User: The target is the DUF971 domain-containing protein from a Dehalococcoidia bacterium.

Target sequence: MPHDNTISAIALNDGAVTITWADDTVSTLSAQYLRVNCACAECVEEWTNRKLLDPATVPTNLQAEDYLMVGKYAVQFLWSDGHYTGIYPFDMLRSLVDRQAASG

Starting binder sequence: QIFNLKNSPSAFLEMLELLRRENPKAGDRFEAVVRENGGVISEEDFIRIYIEHIGPEAEREARFHAKVFKKLIERAEAAAQ

Here is the predicted structure of the unmutated complex.
Amino acid sequence: MPHDNTISAIALNDGAVTITWADDTVSTLSAQYLRVNCACAECVEEWTNRKLLDPATVPTNLQAEDYLMVGKYAVQFLWSDGHYTGIYPFDMLRSLVDRQAASG
Amino acid sequence: QIFNLKNSPSAFLEMLELLRRENPKAGDRFEAVVRENGGVISEEDFIRIYIEHIGPEAEREARFHAKVFKKLIERAEAAAQ
Repeated sequence: MPHDNTISAIALNDGAVTITWADDTVSTLSAQYLRVNCACAECVEEWTNRKLLDPATVPTNLQAEDYLMVGKYAVQFLWSDGHYTGIYPFDMLRSLVDRQAASG
Repeated sequence: QIFNLKNSPSAFLEMLELLRRENPKAGDRFEAVVRENGGVISEEDFIRIYIEHIGPEAEREARFHAKVFKKLIERAEAAAQ
């Protein structure tokens, strides 16, 4: 059964990304958390899924400087460290929200 | 903003590749404009290429990529020191 994780708005805050979902609920993710969890080919080994990005290299003061809605189901960010190749499907963003809440 | 690519070949090539993936004619036009202007392109001209070849609804995407382009040039300039 399809799950509708449509995002209606994104706000970029000091070190954070705020997501408003289509049902008007609001989630906030730290920029550092999102950046550490980037799944692009520069950050995750394609054939092993081994993490190539060392989390210690991500600045604690990392900012999301811009974003772009990709199609109807993903978001791309420009990070203050210059990284821009990460595409975050809406379902992935929901999973990251759930994981952040569970650890928190 | 003027993007000076004379000493930033990696920034030029990466942006050219991004544009070619979006629309090969946009990539070709970007390359032609940079070459015709001695290794430089204005932000305005970059955005115009995007809109003319990808579409008027792509202005938001163009502005996102203009910021990426600025970061790529900054990275290339830092590496040259």

Expert: Every structure and every effect on binding here comes from computer prediction, not measurement.

User: What does p.Glu14Ile/p.Glu61Tyr do to the binder?

Expert: It ranks worse, so the starting design remains the baseline. In binder helix 1, Glu14 hydrogen-bonds to target Tyr84, which isoleucine only grazes. In helix 4, Tyr61 rests against target Leu68 as glutamate does, while binder Arg75 loses its bond to the backbone of target Gly82. The missing hydrogen bonds may account for the drop.

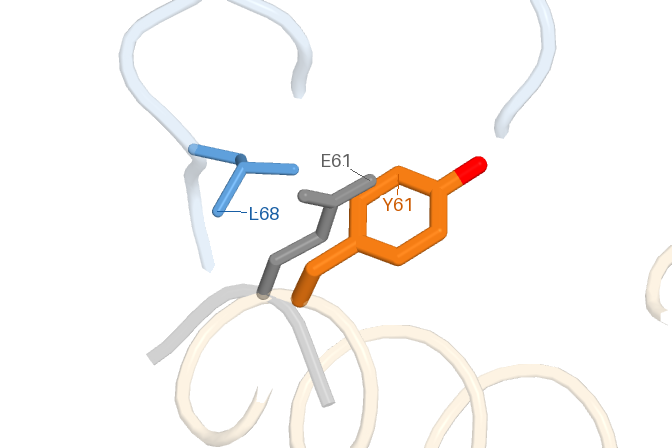
The p.Glu61Tyr mutation beside target Leu68, with the old side chain gray, the new one orange and the target blue. Only one of the repeated predictions is pictured each time, with dashes for its possible hydrogen bonds; the text counts only contacts that most of the models share.

User: And p.Glu14Lys/p.Lys67His/p.Lys71Glu?

Expert: This is predicted to be harmless but no gain, and the baseline stays. Binder Lys14 drops the bond to target Tyr84. In helix 4, Glu71 gives up lysine's salt bridge to target Glu65 and backbone bond to target Ser80. His67 replaces a salt bridge to target Asp66 with a hydrogen bond and also lies against target Glu65 and Leu78. That, along with new contacts from binder Leu72 and Arg75, may offset the losses.

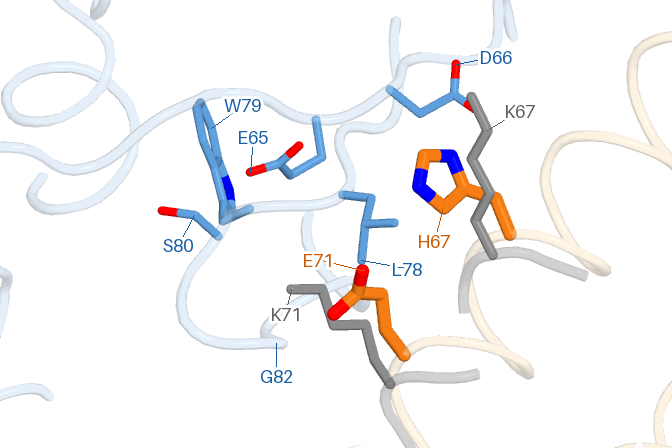
The p.Lys67His/p.Lys71Glu mutations with target Glu65, Asp66, Leu78 and Ser80.

User: How does p.Phe64Met/p.Lys67Met fare?

Expert: It comes out far behind in the prediction, with no reliable placement of the binder. In the baseline, Phe64 of helix 4 spans two target strands, touching Asp66, Tyr67, Leu68, Gln76, Phe77 and Leu78. Flexible, uncharged methionine supplies neither that flat ring nor the charge of binder Lys67, and either loss could matter.

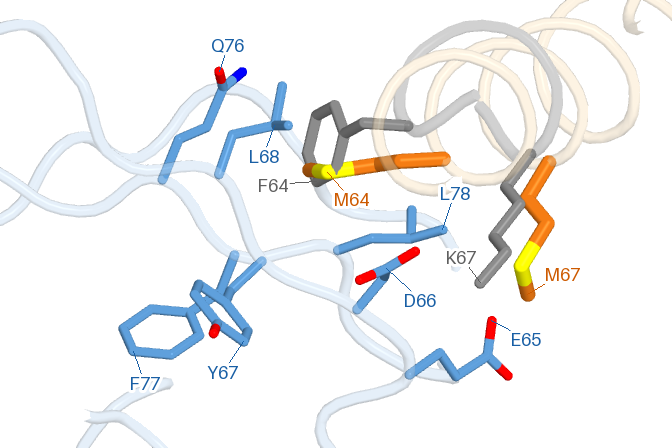
The p.Phe64Met/p.Lys67Met mutations with target Asp66, Leu68, Gln76 and Leu78.

User: What about p.Leu18Met/p.Glu61Ile/p.Lys71Thr?

Expert: The candidate ranks worse. Binder position 18, in helix 1, loses its faint touch on target Tyr84, while Ile61 still meets target Leu68. Short, neutral Thr71 loses lysine's links to target Glu65 and Ser80 and only brushes target Leu78 and Gly82, a plausible cost.

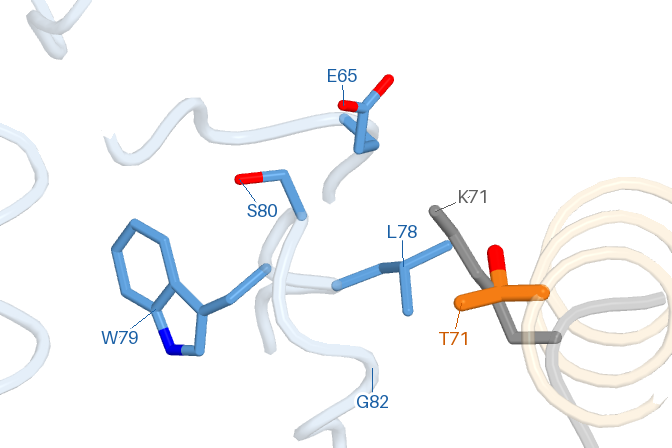
The p.Lys71Thr mutation with target Glu65, Leu78, Ser80 and Gly82.

User: What happens with p.Gly39Leu/p.His53Asn/p.His65Tyr?

Expert: It is predicted to boost binding and becomes the baseline. Binder positions 39, in a loop, and 53, in helix 3, make no lasting target contact before or after. Position 65, in helix 4, trades a light touch on target Leu68 for one on target Gln76. These contacts don't explain the gain.

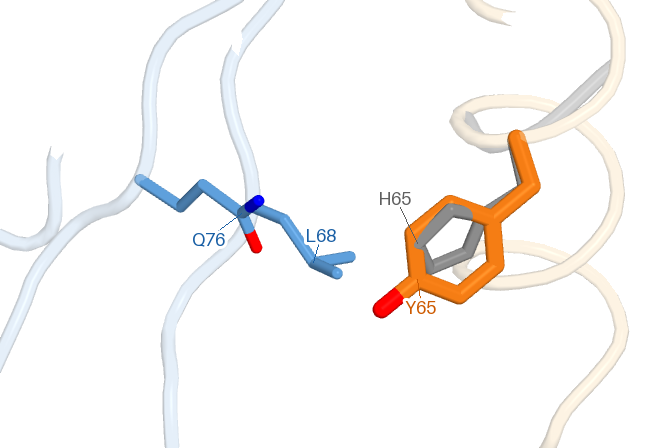
The p.His65Tyr mutation with target Leu68 and Gln76.

User: And p.Lys67Asn/p.Val68Tyr/p.Leu72Gln on top of that?

Expert: This ranks far worse. Binder Asn67 hydrogen-bonds to target Asp66 but cannot form a salt bridge. Tyr68 touches target Leu78 and Tyr84 as valine does, and position 72 shifts its slight contact from target Tyr84 to Gly82. Binder Leu18 and Lys71 both lose some packing, so the bulky ring may be crowding its neighbors.

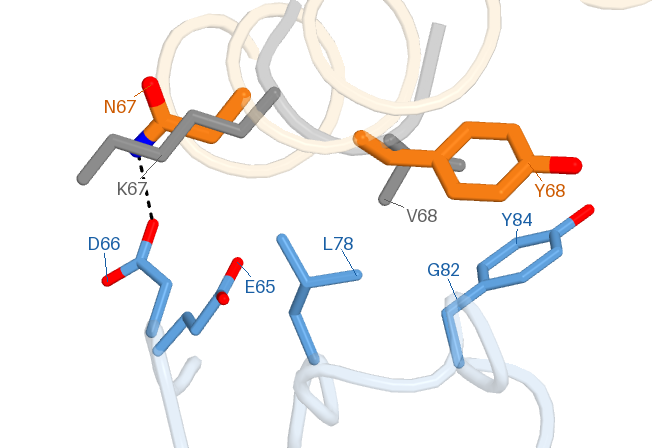
The p.Lys67Asn/p.Val68Tyr mutations with target Asp66, Leu78 and Tyr84.

User: How about p.Lys67Phe/p.Val68Ala?

Expert: The pair is predicted to be very harmful. Binder Phe67 lies against target Glu65, Asp66 and Leu78, offering the two acids neither charge nor a hydrogen bond. Ala68 still reaches target Leu78 and Tyr84, but with less hydrophobic surface. Either change could be responsible.

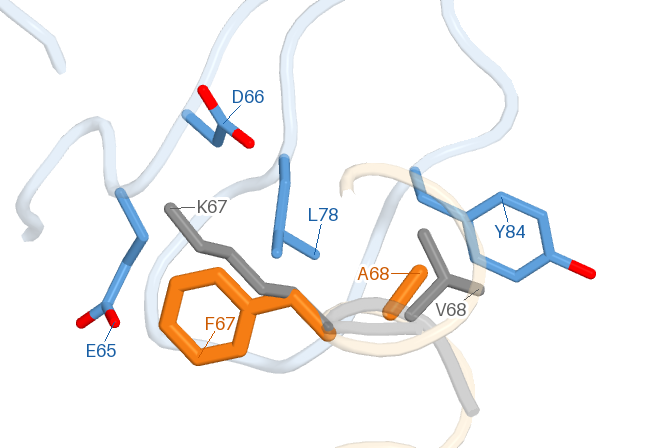
The p.Lys67Phe/p.Val68Ala mutations with target Glu65, Asp66, Leu78 and Tyr84.

User: What does p.Asn4Arg/p.Glu61Leu do?

Expert: It comes out ahead in the prediction, and both mutations enter the baseline. Binder position 4, in a strand, stays off the target, and Leu61 touches target Leu68 less than glutamate does. Binder Tyr65, however, now hydrogen-bonds to target Gln76 and leans against target Tyr84, so the benefit may be indirect.

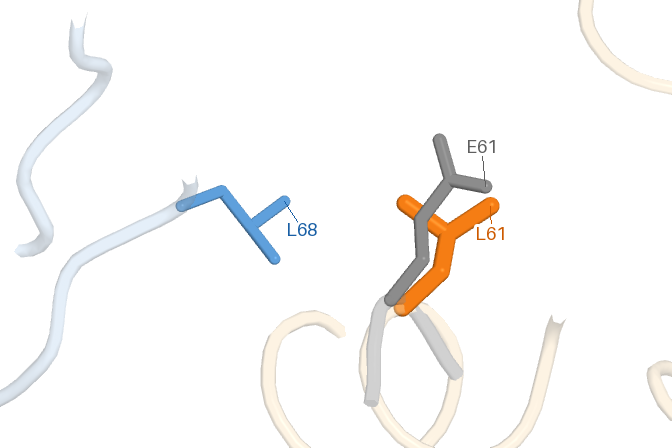
The p.Glu61Leu mutation beside target Leu68.

User: And p.Phe64Tyr/p.Tyr65Trp/p.Val68Ala?

Expert: It falls far behind in the prediction. Binder Tyr64 keeps phenylalanine's contacts and adds a hydrogen bond to the backbone of target Phe77. But Trp65 loses the bond to target Gln76, Ala68 loses target Tyr84, and binder Lys71 releases target Ser80. The added bond appears not to compensate.

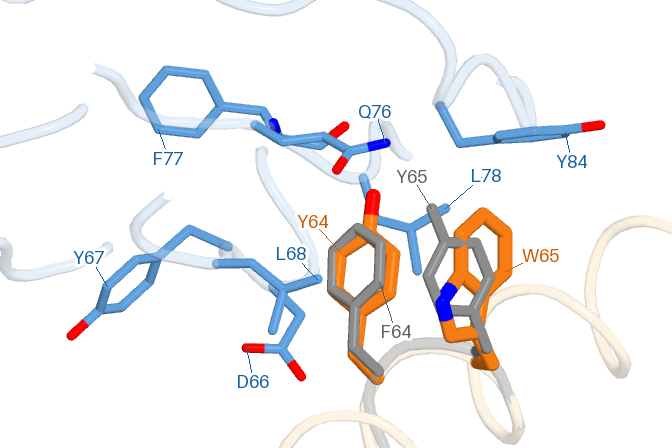
The p.Phe64Tyr/p.Tyr65Trp mutations with target Gln76, Phe77 and Tyr84.

User: What about p.Glu22Arg/p.Leu61Glu/p.Phe69Leu?

Expert: This ranks better and becomes the baseline. Restoring binder Glu61 restores the packing against target Leu68, though binder Val68 slips off target Leu78. Positions 22, in helix 1, and 69, in helix 4, have no steady hold on the target before or after. Swapping position 61 in either direction accompanies a gain, so the other mutations may matter more, for reasons the contacts don't show.

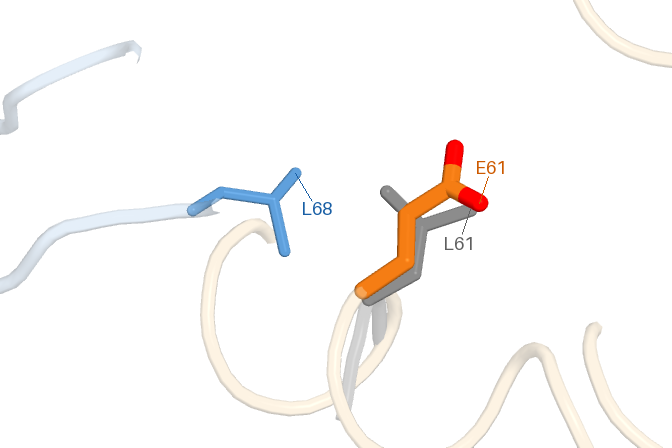
The p.Leu61Glu mutation beside target Leu68.

User: How does p.Phe64Trp/p.Lys71Ser/p.Arg75Asn compare?

Expert: It is predicted to diminish binding sharply. Binder Trp64 reaches target Tyr84 but leaves target Phe77 and Leu78, while binder Tyr65 loses target Gln76 and Tyr84. The shorter Ser71 and Asn75 lose the links to target Glu65, Ser80 and Gly82. Both an oversized ring and reduced reach could contribute.

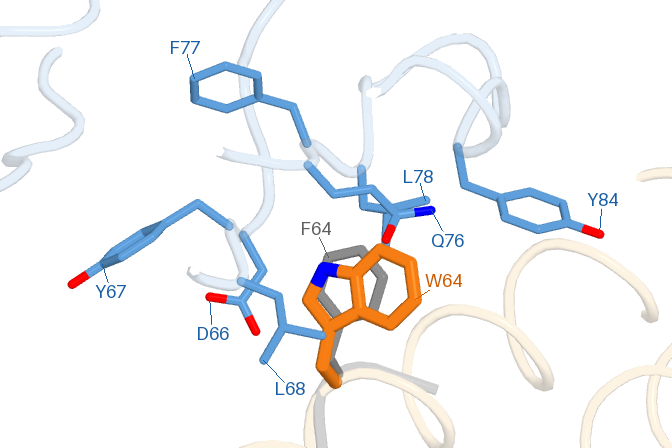
The p.Phe64Trp mutation with target Phe77, Leu78 and Tyr84.

User: And p.Glu61Gln/p.Phe64Leu/p.Lys67Arg?

Expert: The candidate ranks much worse. Binder Gln61 still meets target Leu68, and Arg67 keeps the salt bridge to target Asp66 while bonding to the backbone of target Glu65. Leu64, though, misses target Gln76, Phe77 and Leu78, and binder Tyr65 loses its hydrogen bond. Losing hold of that strand is the likeliest cause.

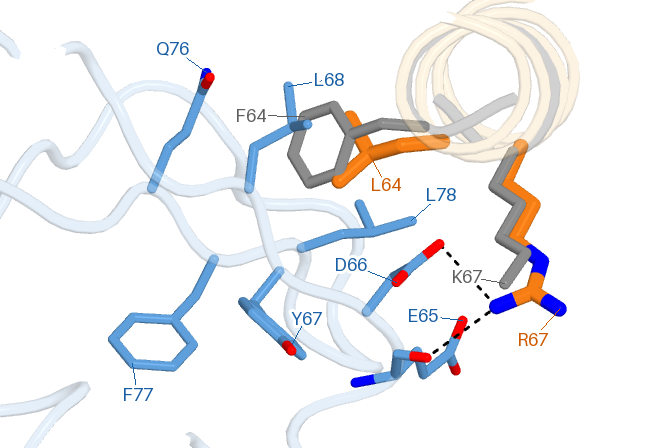
The p.Phe64Leu/p.Lys67Arg mutations with target Glu65, Asp66, Gln76, Phe77 and Leu78.

User: What happens with p.Glu61Asp/p.Lys71Val?

Expert: They are predicted to be strongly harmful. Binder Asp61 retains target Leu68, but Val71 keeps only target Gly82, losing target Glu65, Leu78 and Ser80. Lysine's long chain and charged tip seem hard to replace here, although aspartate may share the blame.

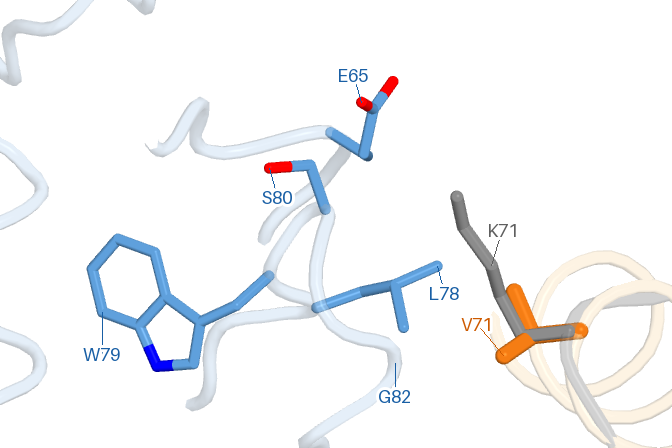
The p.Lys71Val mutation with target Glu65, Leu78, Ser80 and Gly82.

User: How about p.Tyr65Trp/p.Lys67Met/p.Arg75His?

Expert: It comes out behind in the prediction. Binder Trp65 touches target Gln76 and Tyr84 without tyrosine's hydrogen bond, and Met67 sits by target Glu65 and Asp66 without a salt bridge. His75 moves the backbone bond from target Gly82 to Asp81. Nonpolar contact seems a poor substitute for the lost polar links.

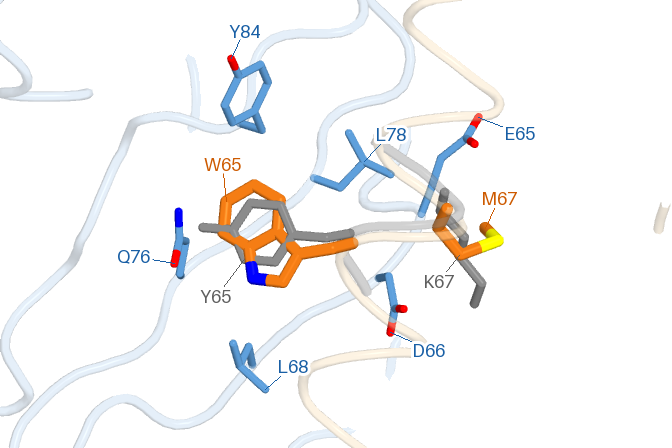
The p.Tyr65Trp/p.Lys67Met mutations with target Glu65, Asp66, Gln76 and Tyr84.

User: And p.Arg4Lys/p.Leu19Phe/p.Arg75Lys?

Expert: The ranking is about the same, so the baseline is kept. Binder positions 4 and 19 stay off the target. Lys75 loses arginine's bond to the backbone of target Gly82, which suggests that bond is dispensable.

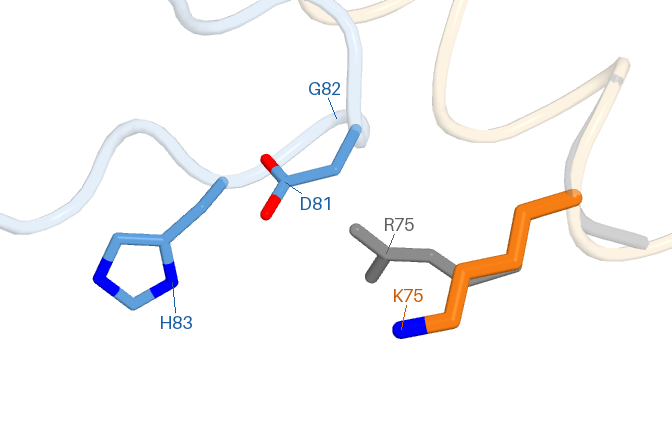
The p.Arg75Lys mutation with target Asp81, Gly82 and His83.

User: What does p.Glu14Val/p.Lys67Ala/p.Lys71Arg do?

Expert: It is predicted to diminish binding. Binder Val14 cannot hydrogen-bond to target Tyr84, and Ala67 loses target Asp66. Arg71 preserves the salt bridge to target Glu65 but not the bond to target Ser80. Binder Tyr65 also leaves target Tyr84, so several losses may add up.

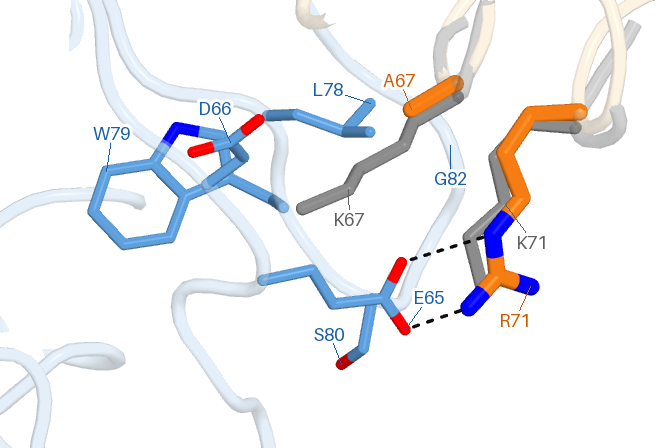
The p.Lys67Ala/p.Lys71Arg mutations with target Glu65, Asp66 and Ser80.

User: What about p.Arg60Gln/p.Phe64Val?

Expert: This ranks worse. In binder helix 4, Arg60 forms a salt bridge with target Asp66 and bonds to the backbone of target Tyr67, and glutamine does neither. Little Val64 retains only target Asp66 and Leu68. Both losses probably count.

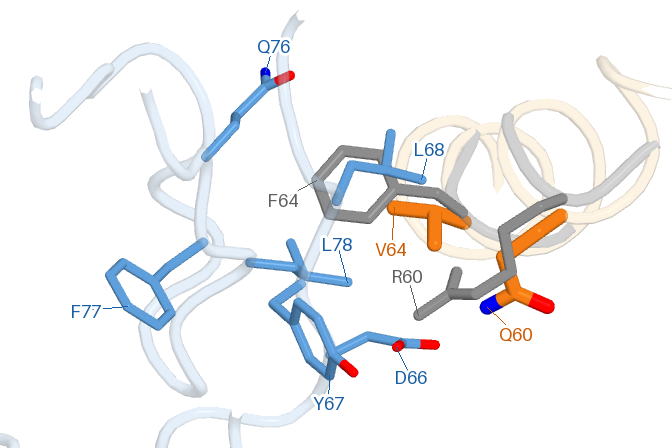
The p.Arg60Gln/p.Phe64Val mutations with target Asp66, Tyr67, Leu68 and Leu78.

User: How does p.Leu18Phe/p.Glu61Asp/p.Lys67Tyr fare?

Expert: It lands far behind in the prediction. Binder Phe18 loses leucine's contact with target Tyr84, while Asp61 still meets target Leu68. Tyr67 hydrogen-bonds to target Glu65 but sacrifices the salt bridge to target Asp66. Asp61 also appears in an earlier steep drop, so it is suspect too.

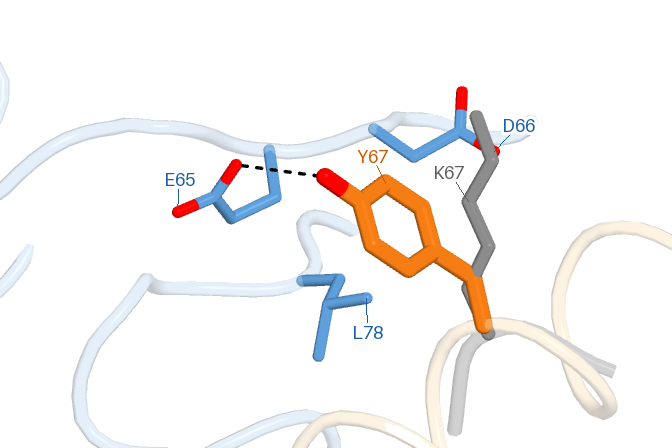
The p.Lys67Tyr mutation with target Glu65, Asp66 and Leu78.

User: And p.Glu61Met/p.Phe64Ile/p.Lys67Arg?

Expert: It ranks far worse, and the predicted pose is too uncertain to read contacts from. Branched isoleucine may be unable to cover the target strands as binder Phe64 does, but the other mutations could contribute.

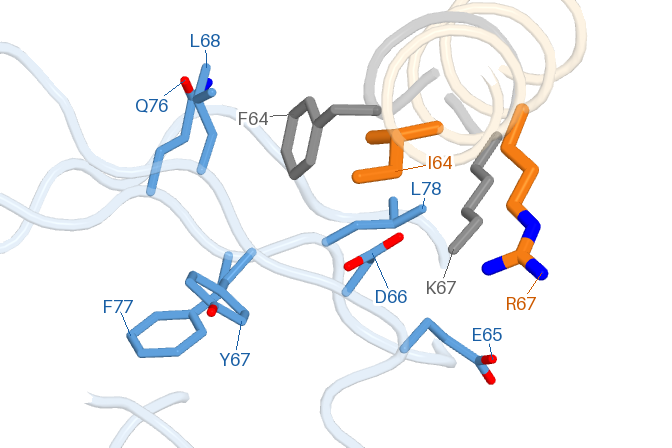
The p.Phe64Ile/p.Lys67Arg mutations with target Asp66, Leu68, Gln76 and Leu78.

User: Which design is best overall?

Expert: The baseline carrying p.Asn4Arg/p.Glu22Arg/p.Gly39Leu/p.His53Asn/p.His65Tyr/p.Phe69Leu ranks far better than the start and has a confident predicted interface. Of these residues, only Tyr65 contacts the target steadily.

Final binder sequence: QIFRLKNSPSAFLEMLELLRRRNPKAGDRFEAVVRENGLVISEEDFIRIYIENIGPEAEREARFYAKVLKKLIERAEAAAQ

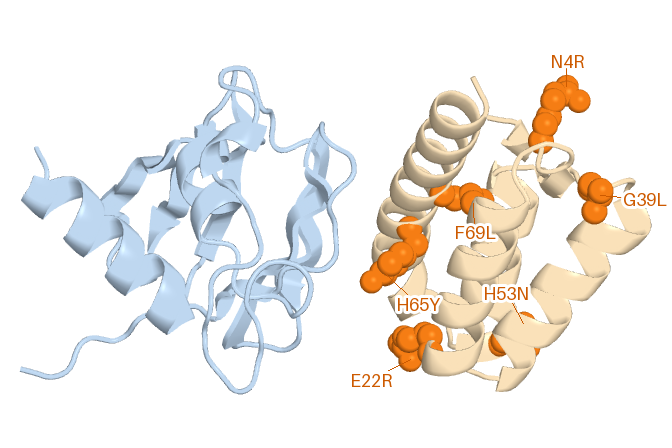
The final complex, with the target pale blue, the binder pale orange and side chains that differ from the start as orange spheres.

User: What does this target want from a binder?

Expert: The predictions favor a helix laid across the target's strands, with phenylalanine at binder position 64 reaching from target Asp66 to Leu78. Every candidate replacing it ranks worse, though none changes it alone.

Beside that ring, they favor long, positive side chains: binder Arg60 and Lys67 for target Asp66, and binder Lys71 for target Glu65 and Ser80. A candidate with binder His67 and Glu71 holds level, so other arrangements may work. Binder Tyr65 supplies a hydroxyl for target Gln76 and a ring for target Tyr84, which binder Leu18 and Val68 also touch. Binder Glu61 covers target Leu68, with leucine also tolerated, while the hydrogen bonds from binder Glu14 and Arg75 look less essential.

With the caution that mutations always come in groups, the predictions argue against replacing binder Phe64, putting nonpolar residues at 67, shortening 71 to serine, threonine or valine, or using tryptophan at 65, aspartate at 61, or alanine or tyrosine at 68.